# Designing a nanobody against a DUF2171 protein

The target is a DUF2171 domain-containing protein from Hyphomicrobiales.

Target sequence: MASASQIREHMDVISSDKKTVGKVDHMEGTDKIKLTKQSSPDGQHHHFIPMSWVDHVDQHVHLNKSGADVTLHWQHGRQ

Starting nanobody, numbered sequentially along the chain: QWQLVESGGGLVQAGGSLRLSCTASGFISRLLVIGWYRQTAGNEREWVAFITAKGRIYYADSVEGRFTISRDNAKNTVYLQMNSLKPEDTAVYYCAAATYSDYGYDMERYWGQGTPVTVSS

The two are predicted to dock like this:
């Protein structure tokens, strides 16, 4: 399982079917990845993905969820 | 208060086509995604196709190449063109939308009443 310490600002987040779903803004605690506002469908919200969706990390954060599943299930922040 | 209203379902022969429409009765503010799910007897609803607010389109593998989703924002309408229909496409088709919530962190979800599609062999 990937560690929160491997996740850094500006990393691309890549779905299991190889779609870029966003860029990392920062870790929210140790358990959620906060994505940039530009990653959101309306450009105005931060979305959050749980560390449990991370498959592995290299120069990118690779998820075990498809782009569709991420988009249909990710949480958002209040703005 | 707005609602999602589907139309276009019915009975069709295998190999045939149908076009489903889903109209919102009012403006959908803060839209995240809009699209289609379907449900067969004894199973959970499954997503079929959807469009994000920025226009990214996703299709389920079982329908890609045969179904086309499109959106007419001026009419608050999303369409599902279903070609090369197979008996396994028989289901109740639901229009669905998700929006950002003013009061929480989870998306708010909205469903139409469903439109039955039967594809006979």
């Amino acid at each position: 399982m990937a560690s929160a310490s491997q996740i850094r600002e500006h990393m691309d987040v890549i779905s299991s079917d190889k779609k870029t779903v966003g860029k990392v803004d920062h870790m929210e605690g140790t358990d959620k990845i906060k994505l940039t506002k530009q990653s959101s469908p309306d450009g105005q919200h931060h979305h959050f993905i749980p560390m449990s969706w991370v498959d592995h990390v290299d120069q990118h954060v690779h998820l075990n969820k498809s782009g569709a599943d991420v988009t249909l299930h990710w949480q958002h922040g209040r703005q | 208060q707005w609602q999602l209203v589907e139309s276009g379902g019915g009975l069709v022969q295998a190999g045939g086509s149908l076009r489903l429409s889903c109209t919102a009765s009012g403006f959908i503010s803060r839209l995240l995604v809009i699209g289609w799910y379907r449900q067969t007897a004894g199973n959970e609803r499954e997503w079929v196709a959807f469009i994000t607010a920025k226009g990214r389109i996703y299709y389920a593998d079982s329908v890609e190449g045969r179904f086309t989703i499109s959106r007419d924002n001026a009419k608050n309408t999303v369409y599902l063109q279903m070609n090369s229909l197979k008996p396994e496409d028989t289901a109740v088709y639901y229009c669905a939308a998700a929006t950002y919530s003013d009061y929480g962190y989870d998306m708010e979800r909205y469903w139409g009443q469903g439109t039955p599609v039967t594809v006979s062999s």

Every structure and binding effect described here is predicted by computation, not measured.

Design 1. Tyr100Phe, in the binder's CDR3 loop, is predicted to destabilize the starting complex greatly. Tyr100 lies against the target's Asp42, His45, His47 and His76 and hydrogen-bonds to His47. Phenylalanine lacks only the hydroxyl, yet no reliable binding arrangement emerges, which suggests that this polar group helps anchor the loop.

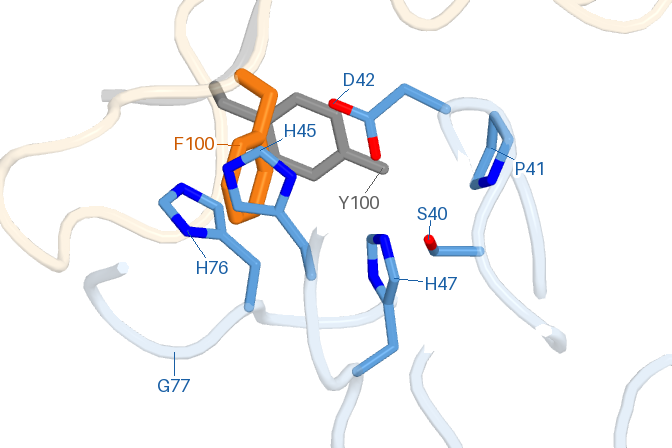
Tyr100Phe, overlaid on the earlier pose near target Asp42, His45, His47 and His76, with the old side chain gray, the new one orange and target residues blue. Only one of the repeated predictions is pictured each time, with dashes for its possible hydrogen bonds; the text goes by what most predictions agree on, which may be fewer bonds.

Design 2. With Phe50Met + Gly104Val + Met107Asn, predicted affinity is far lower than at the start. Binder Phe50 and Met107 originally cover a target helix at Ala68, Thr71, Leu72 and His73, while Gly104 grazes a nearby target loop. The variant cannot be placed with confidence. Lost hydrophobic packing is a plausible cause, but no single change can be blamed.

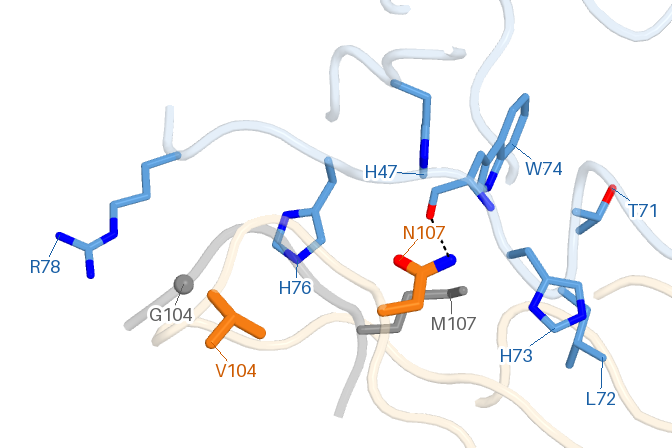
Met107Asn and Gly104Val near target Leu72, His73, His76 and Arg78.

Design 3. Lys54Asn, in CDR2, is predicted to stabilize the complex and is carried forward. Lysine's hydrogen bonds to the target backbone at Gln38 and Ser40 disappear, but asparagine keeps the packing and main-chain hydrogen bond with target Pro41. Binder Thr52 now meets that proline too, so a shorter, neutral side chain may let the loop settle better.

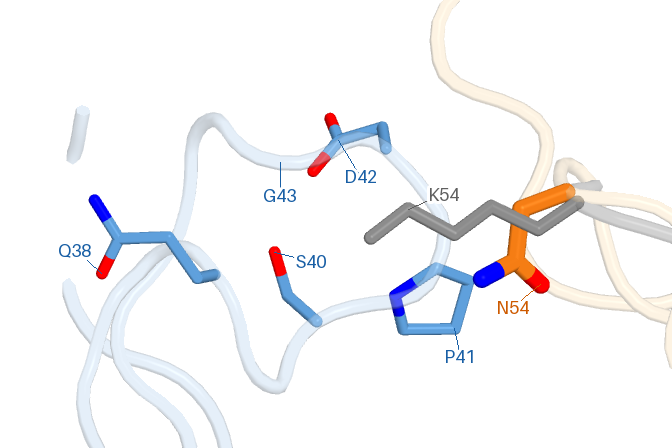
Lys54Asn beside target Gln38, Ser40 and Pro41.

Design 4. Ala53Asp lowers predicted affinity relative to the best design so far. Alanine's methyl group rests on target Pro41, whereas aspartate only brushes Pro41 and Asp42. A carboxylate probably fits poorly beside a nonpolar ring and another acid.

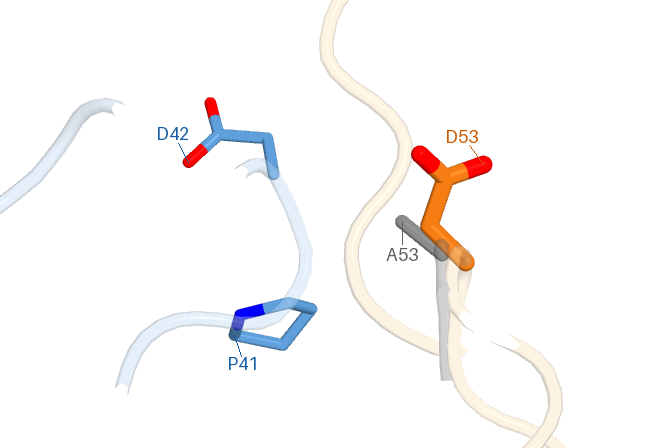
Ala53Asp beside target Pro41 and Asp42.

Design 5. Met107Thr, in CDR3, leaves predicted affinity essentially unchanged and is not kept. Methionine contacts target Leu72 and His73, while threonine just reaches His76. The methionine's packing therefore seems dispensable here.

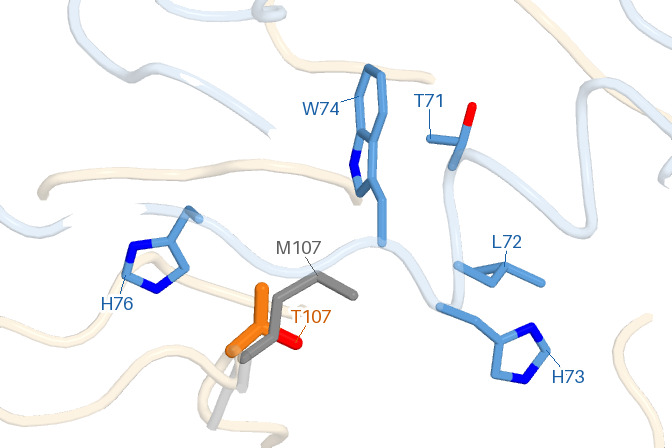
Met107Thr near target Leu72, His73 and His76.

Design 6. Phe50Val, in CDR2, is predicted to destabilize the complex strongly. The ring spans Ala68, Thr71 and Leu72 on the target helix, but valine reaches only Ala68. Binder Val33 gains contact with target Leu72, and binder Tyr100 adds hydrogen bonds to target Asp42 and His45. These gains apparently cannot replace a broad hydrophobic face.

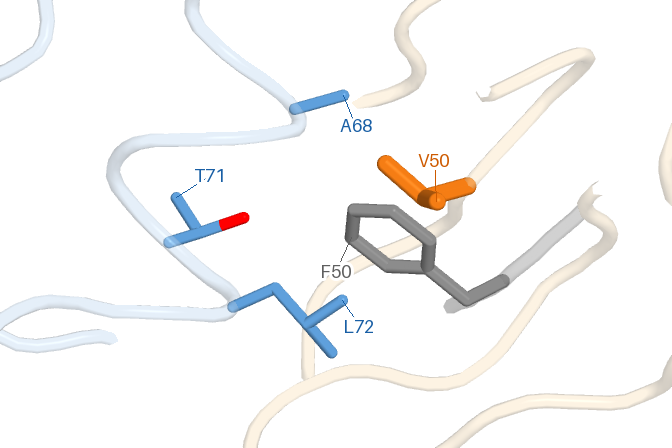
Phe50Val facing target Ala68, Thr71 and Leu72.

Design 7. Predicted affinity is far lower for Phe50Asn + Tyr100Phe + Tyr103Lys. The nanobody binds in a different orientation: residue 50 leaves the helix to hydrogen-bond with target Asp42, and residue 100 leaves the histidines for target Lys19, Val21, Gly67 and Thr71. Residue 103 loses its faint touch on target Arg78. Altering both central aromatics may remove what holds the original orientation.

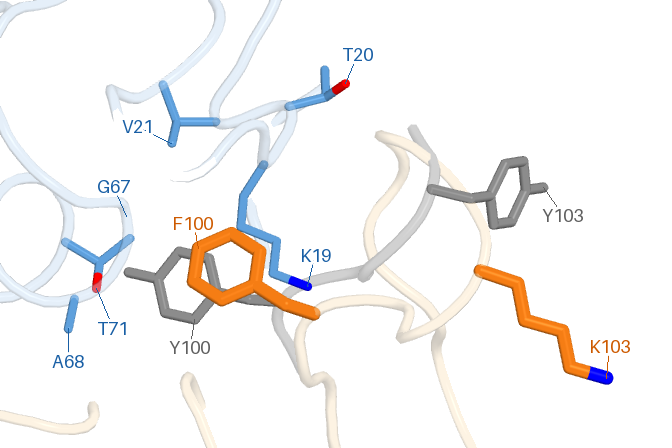
Tyr100Phe and Tyr103Lys, with the old binder overlaid on the new pose, near target Lys19, Val21, Gly67 and Thr71.

Design 8. Tyr100Leu is predicted to destabilize the complex severely. The variant has no dependable bound structure. Leucine offers neither a flat ring to lay against the target's histidines nor a group to hydrogen-bond with His47, so hydrophobic bulk alone appears insufficient.

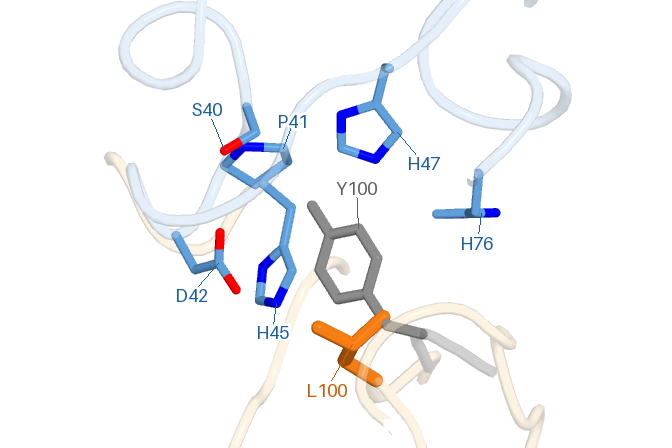
Tyr100Leu among target Asp42, His45, His47 and His76.

Design 9. For Asp106Leu, in CDR3, predicted affinity is lower. Aspartate hydrogen-bonds to target Gln75, while leucine merely skims Gln75 and His76. The change seems to give up a polar bond without earning useful packing in return.

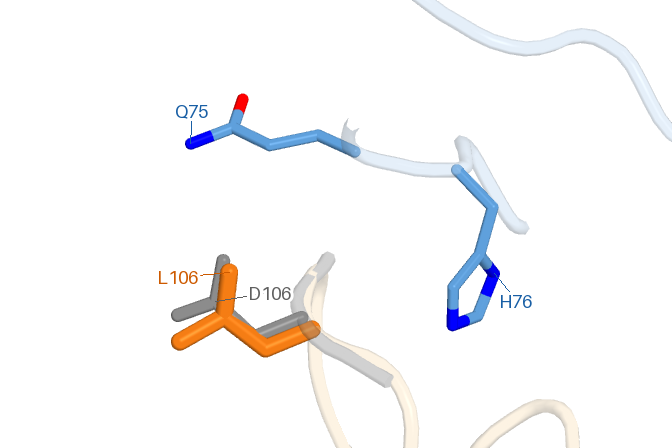
Asp106Leu beside target Gln75 and His76.

Design 10. Asn54Gly + Tyr58Leu + Tyr105Phe gives much lower predicted affinity. Beforehand, binder Asn54 holds target Pro41, Tyr58 covers target Lys19, Gly67 and Ala68, and Tyr105 rests on target Gln75 while pairing backbones with His76. The variant's placement is too uncertain to show which contacts survive or which change does the damage.

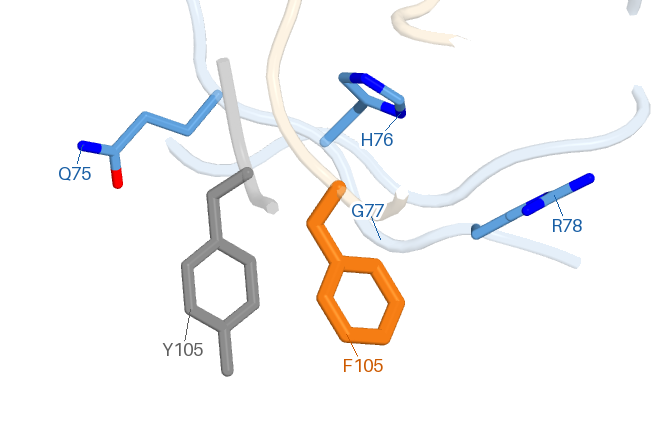
Tyr105Phe alongside target Gln75, His76, Gly77 and Arg78.

Design 11. Tyr100Thr is predicted to destabilize the complex. Threonine still touches target His45 and His76 but loses Asp42 and His47, including the hydrogen bond. Binder Leu32 picks up packing against both abandoned residues, which may explain why the penalty is milder than with phenylalanine or leucine.

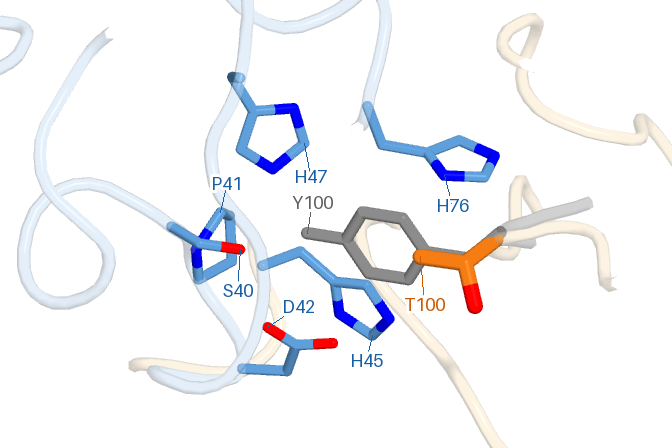
Tyr100Thr among target Asp42, His45, His47 and His76.

Design 12. Tyr58Lys, in CDR2, sharply lowers predicted affinity. The tyrosine lies over target Lys19, Gly67 and Ala68, and with lysine no convincing complex emerges. A flexible chain probably covers this patch of small residues less well than a ring, and its charge could repel target Lys19.

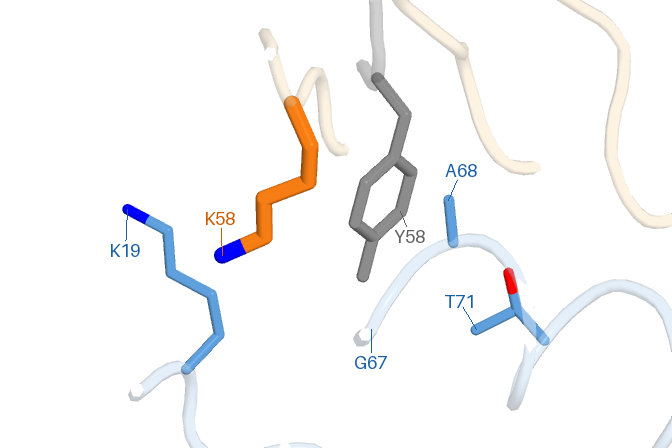
Tyr58Lys near target Lys19, Gly67 and Ala68.

Design 13. Asn54Gly + Tyr58Phe + Ala98Ile gives higher predicted affinity, and all three changes are carried forward. Gly54 retains the main-chain bond to target Pro41, which needs no side chain. Phe58 covers target Lys19, Gly67 and Ala68 just as tyrosine does. Ile98 lightly reaches target Leu72, where alanine has no lasting contact, and binder Val33 now rests on that leucine. The credit cannot be divided, but glycine is evidently tolerated here, which shifts suspicion in design 10 toward its companions.

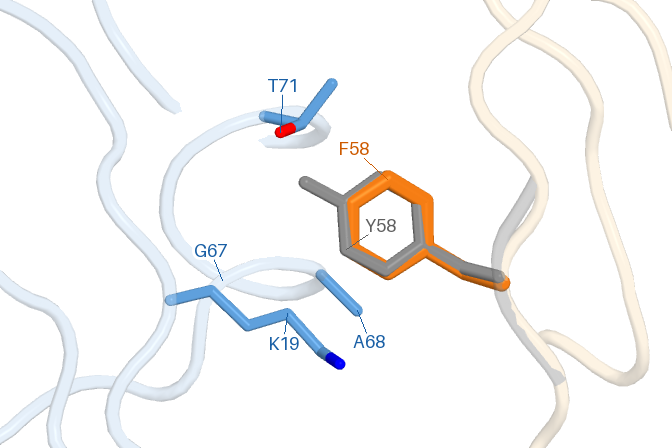
Tyr58Phe near target Lys19, Gly67 and Ala68.

Design 14. Gly54Arg is predicted to destabilize the complex relative to the best design so far. Arginine adds hydrogen bonds to the target backbone at Gln38, Ser40 and Pro41 and lies against Pro41 and Asp42, but binder Ala53 loses its hold on the proline. Together with design 3, this suggests that a long, positive side chain disturbs the loop's seating more than its extra bonds help.

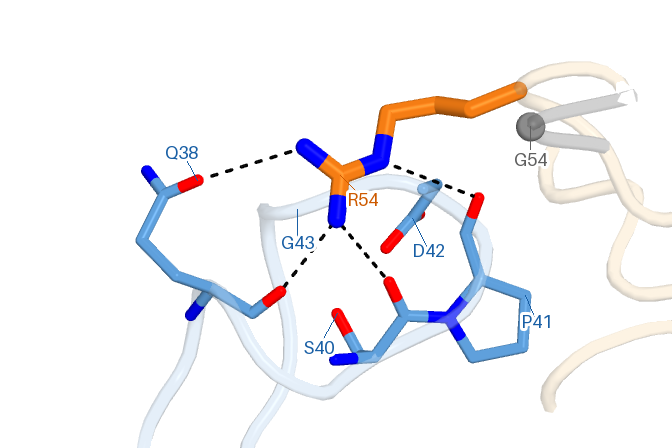
Gly54Arg beside target Gln38, Ser40, Pro41 and Asp42.

Design 15. With Tyr100Gln, predicted affinity is far lower. Glutamine touches target His45 and hydrogen-bonds to His76 but no longer engages His47. Binder Val33, Thr52 and Ser101 also lose their respective contacts with target Leu72, Pro41 and His76, so the tyrosine may help organize the wider interface.

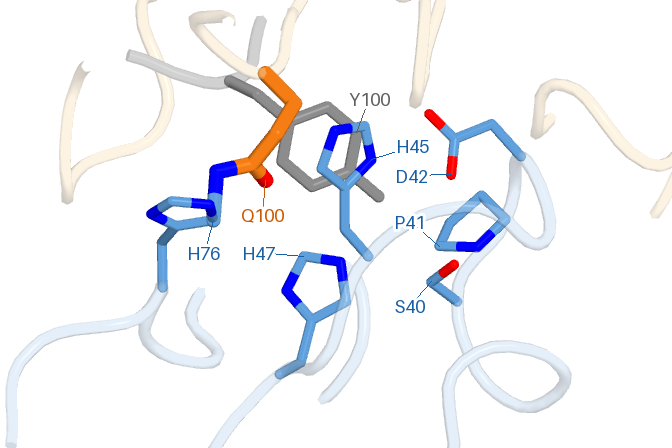
Tyr100Gln among target His45, His47 and His76.

Design 16. Phe50Val, now made in design 13, lowers predicted affinity. Of the ring's partners on the target helix, valine keeps Leu72 and loses Ala68 and Thr71. Binder Tyr105 gains packing with target Arg78, but valine again seems too small to span the helix surface.

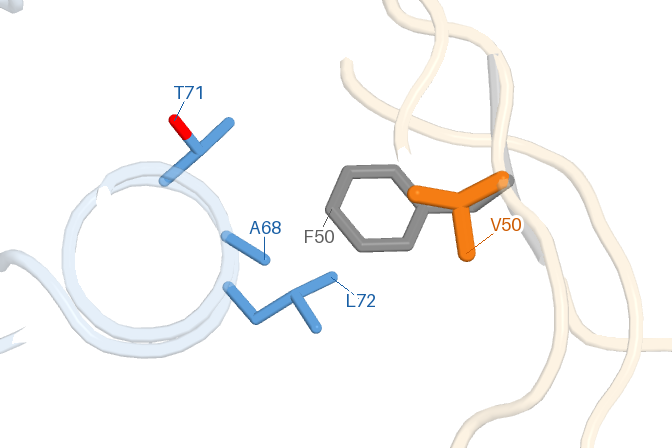
Phe50Val facing target Ala68, Thr71 and Leu72.

Design 17. Gly104Ile + Asp106Asn + Arg109Glu is predicted to destabilize the complex. Ile104 gains contact with target Gly77, and residue 106 trades its bond to target Gln75 for a main-chain bond to His76. Glu109 loses arginine's bond to the backbone of target Leu72, and binder Val33 and Ser101 lose contacts too. The broken polar links plausibly outweigh the new packing, though the individual effects are unresolved.

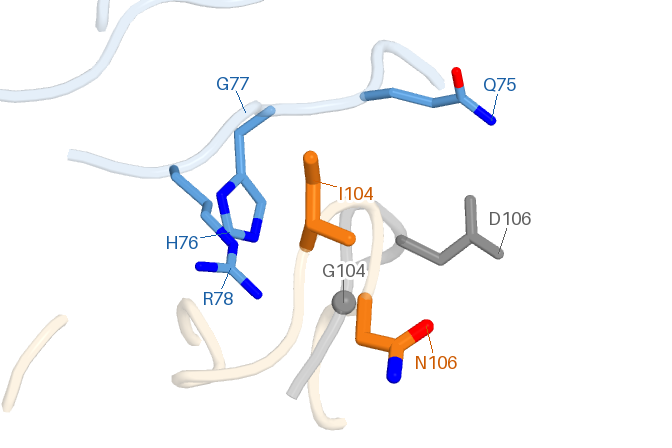
Gly104Ile and Asp106Asn alongside target Gln75, His76 and Gly77.

Design 18. Met107Thr, now made in design 13, gives higher predicted affinity and is kept. Methionine lies against target Leu72, His73 and Trp74, while threonine only grazes this region. Elsewhere, binder Ala53 gains packing with target Asp42, and the backbone of binder Tyr103 bonds to target Arg78. The benefit may therefore be indirect, and the contrast with design 5 suggests that it depends on the surrounding sequence.

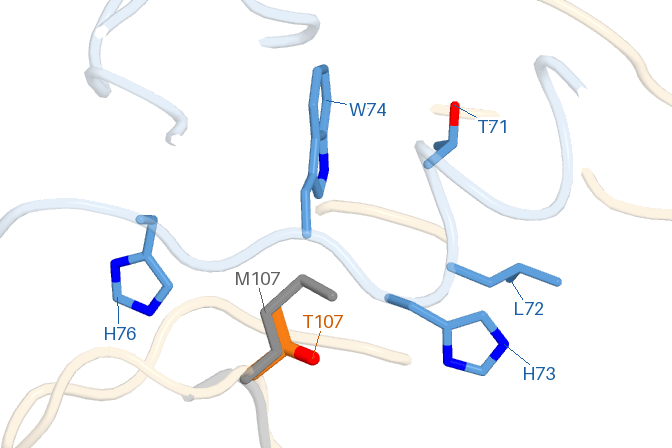
Met107Thr near target Leu72, His73, Trp74 and His76.

Design 19. Asp106Gly is predicted to destabilize the complex greatly. The bond to target Gln75 disappears, along with contacts made by binder Val33, Ala53 and Ser101. New main-chain bonds from binder residues 104 and 106 to target His76, and packing of binder Tyr105 against target Arg78, do not compensate. Besides removing a polar partner, glycine may leave CDR3 too flexible.

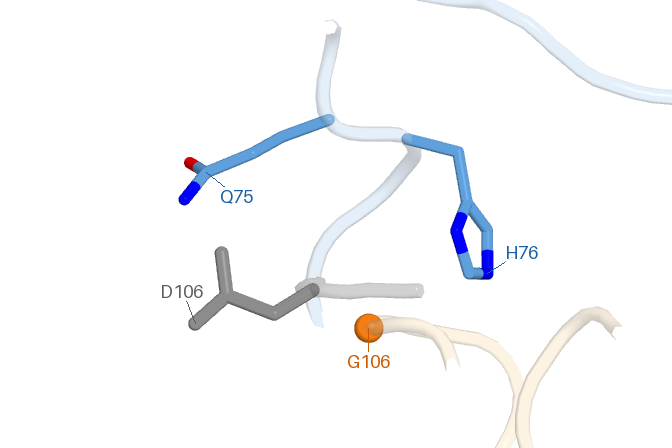
Asp106Gly beside target Gln75 and His76.

The best design overall is design 18, which carries Lys54Gly + Tyr58Phe + Ala98Ile + Met107Thr. Its predicted affinity is far higher than the starting nanobody's, and its interface is modelled with confidence.

Final sequence: QWQLVESGGGLVQAGGSLRLSCTASGFISRLLVIGWYRQTAGNEREWVAFITAGGRIFYADSVEGRFTISRDNAKNTVYLQMNSLKPEDTAVYYCAAITYSDYGYDTERYWGQGTPVTVSS

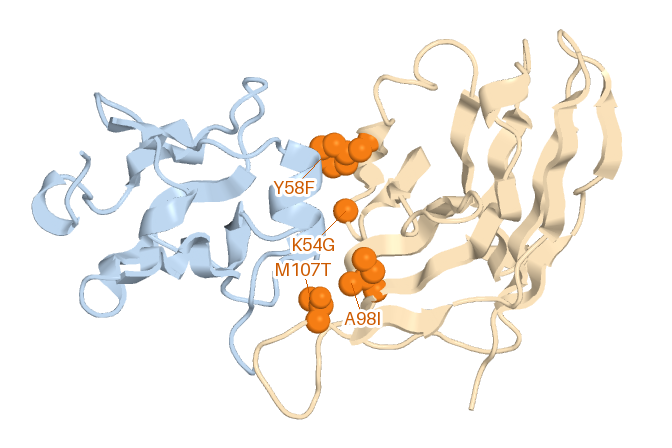
The final complex, with the target pale blue, the binder pale orange and side chains that differ from the start as orange spheres.

Against this target, the predictions favor a binder built around three aromatic residues. Position 100 needs tyrosine, whose ring lies among the target's histidines and whose hydroxyl can bond to His47; every replacement tried lowers predicted affinity. Position 50 favors phenylalanine across the target helix at Ala68, Thr71 and Leu72. Position 58 accepts tyrosine or phenylalanine over target Lys19, Gly67 and Ala68.

Around these anchors, the predictions favor small, uncharged binder residues at 53 and 54 beside target Pro41, and aspartate at 106 for its bond to target Gln75. Threonine at binder position 107 helps once Gly54, Phe58 and Ile98 are present. Binder Arg109 and the CDR3 main-chain bonds to target His76 and Arg78 look worth preserving, although their contributions are not isolated.

The changes to avoid in the binder are shrinking the aromatic anchors, placing an acid at 53, putting long positive side chains at 54 or 58, and removing the aspartate at 106. Several such changes create new contacts and still lower predicted affinity, so each new contact has to be weighed against what the rest of the interface loses.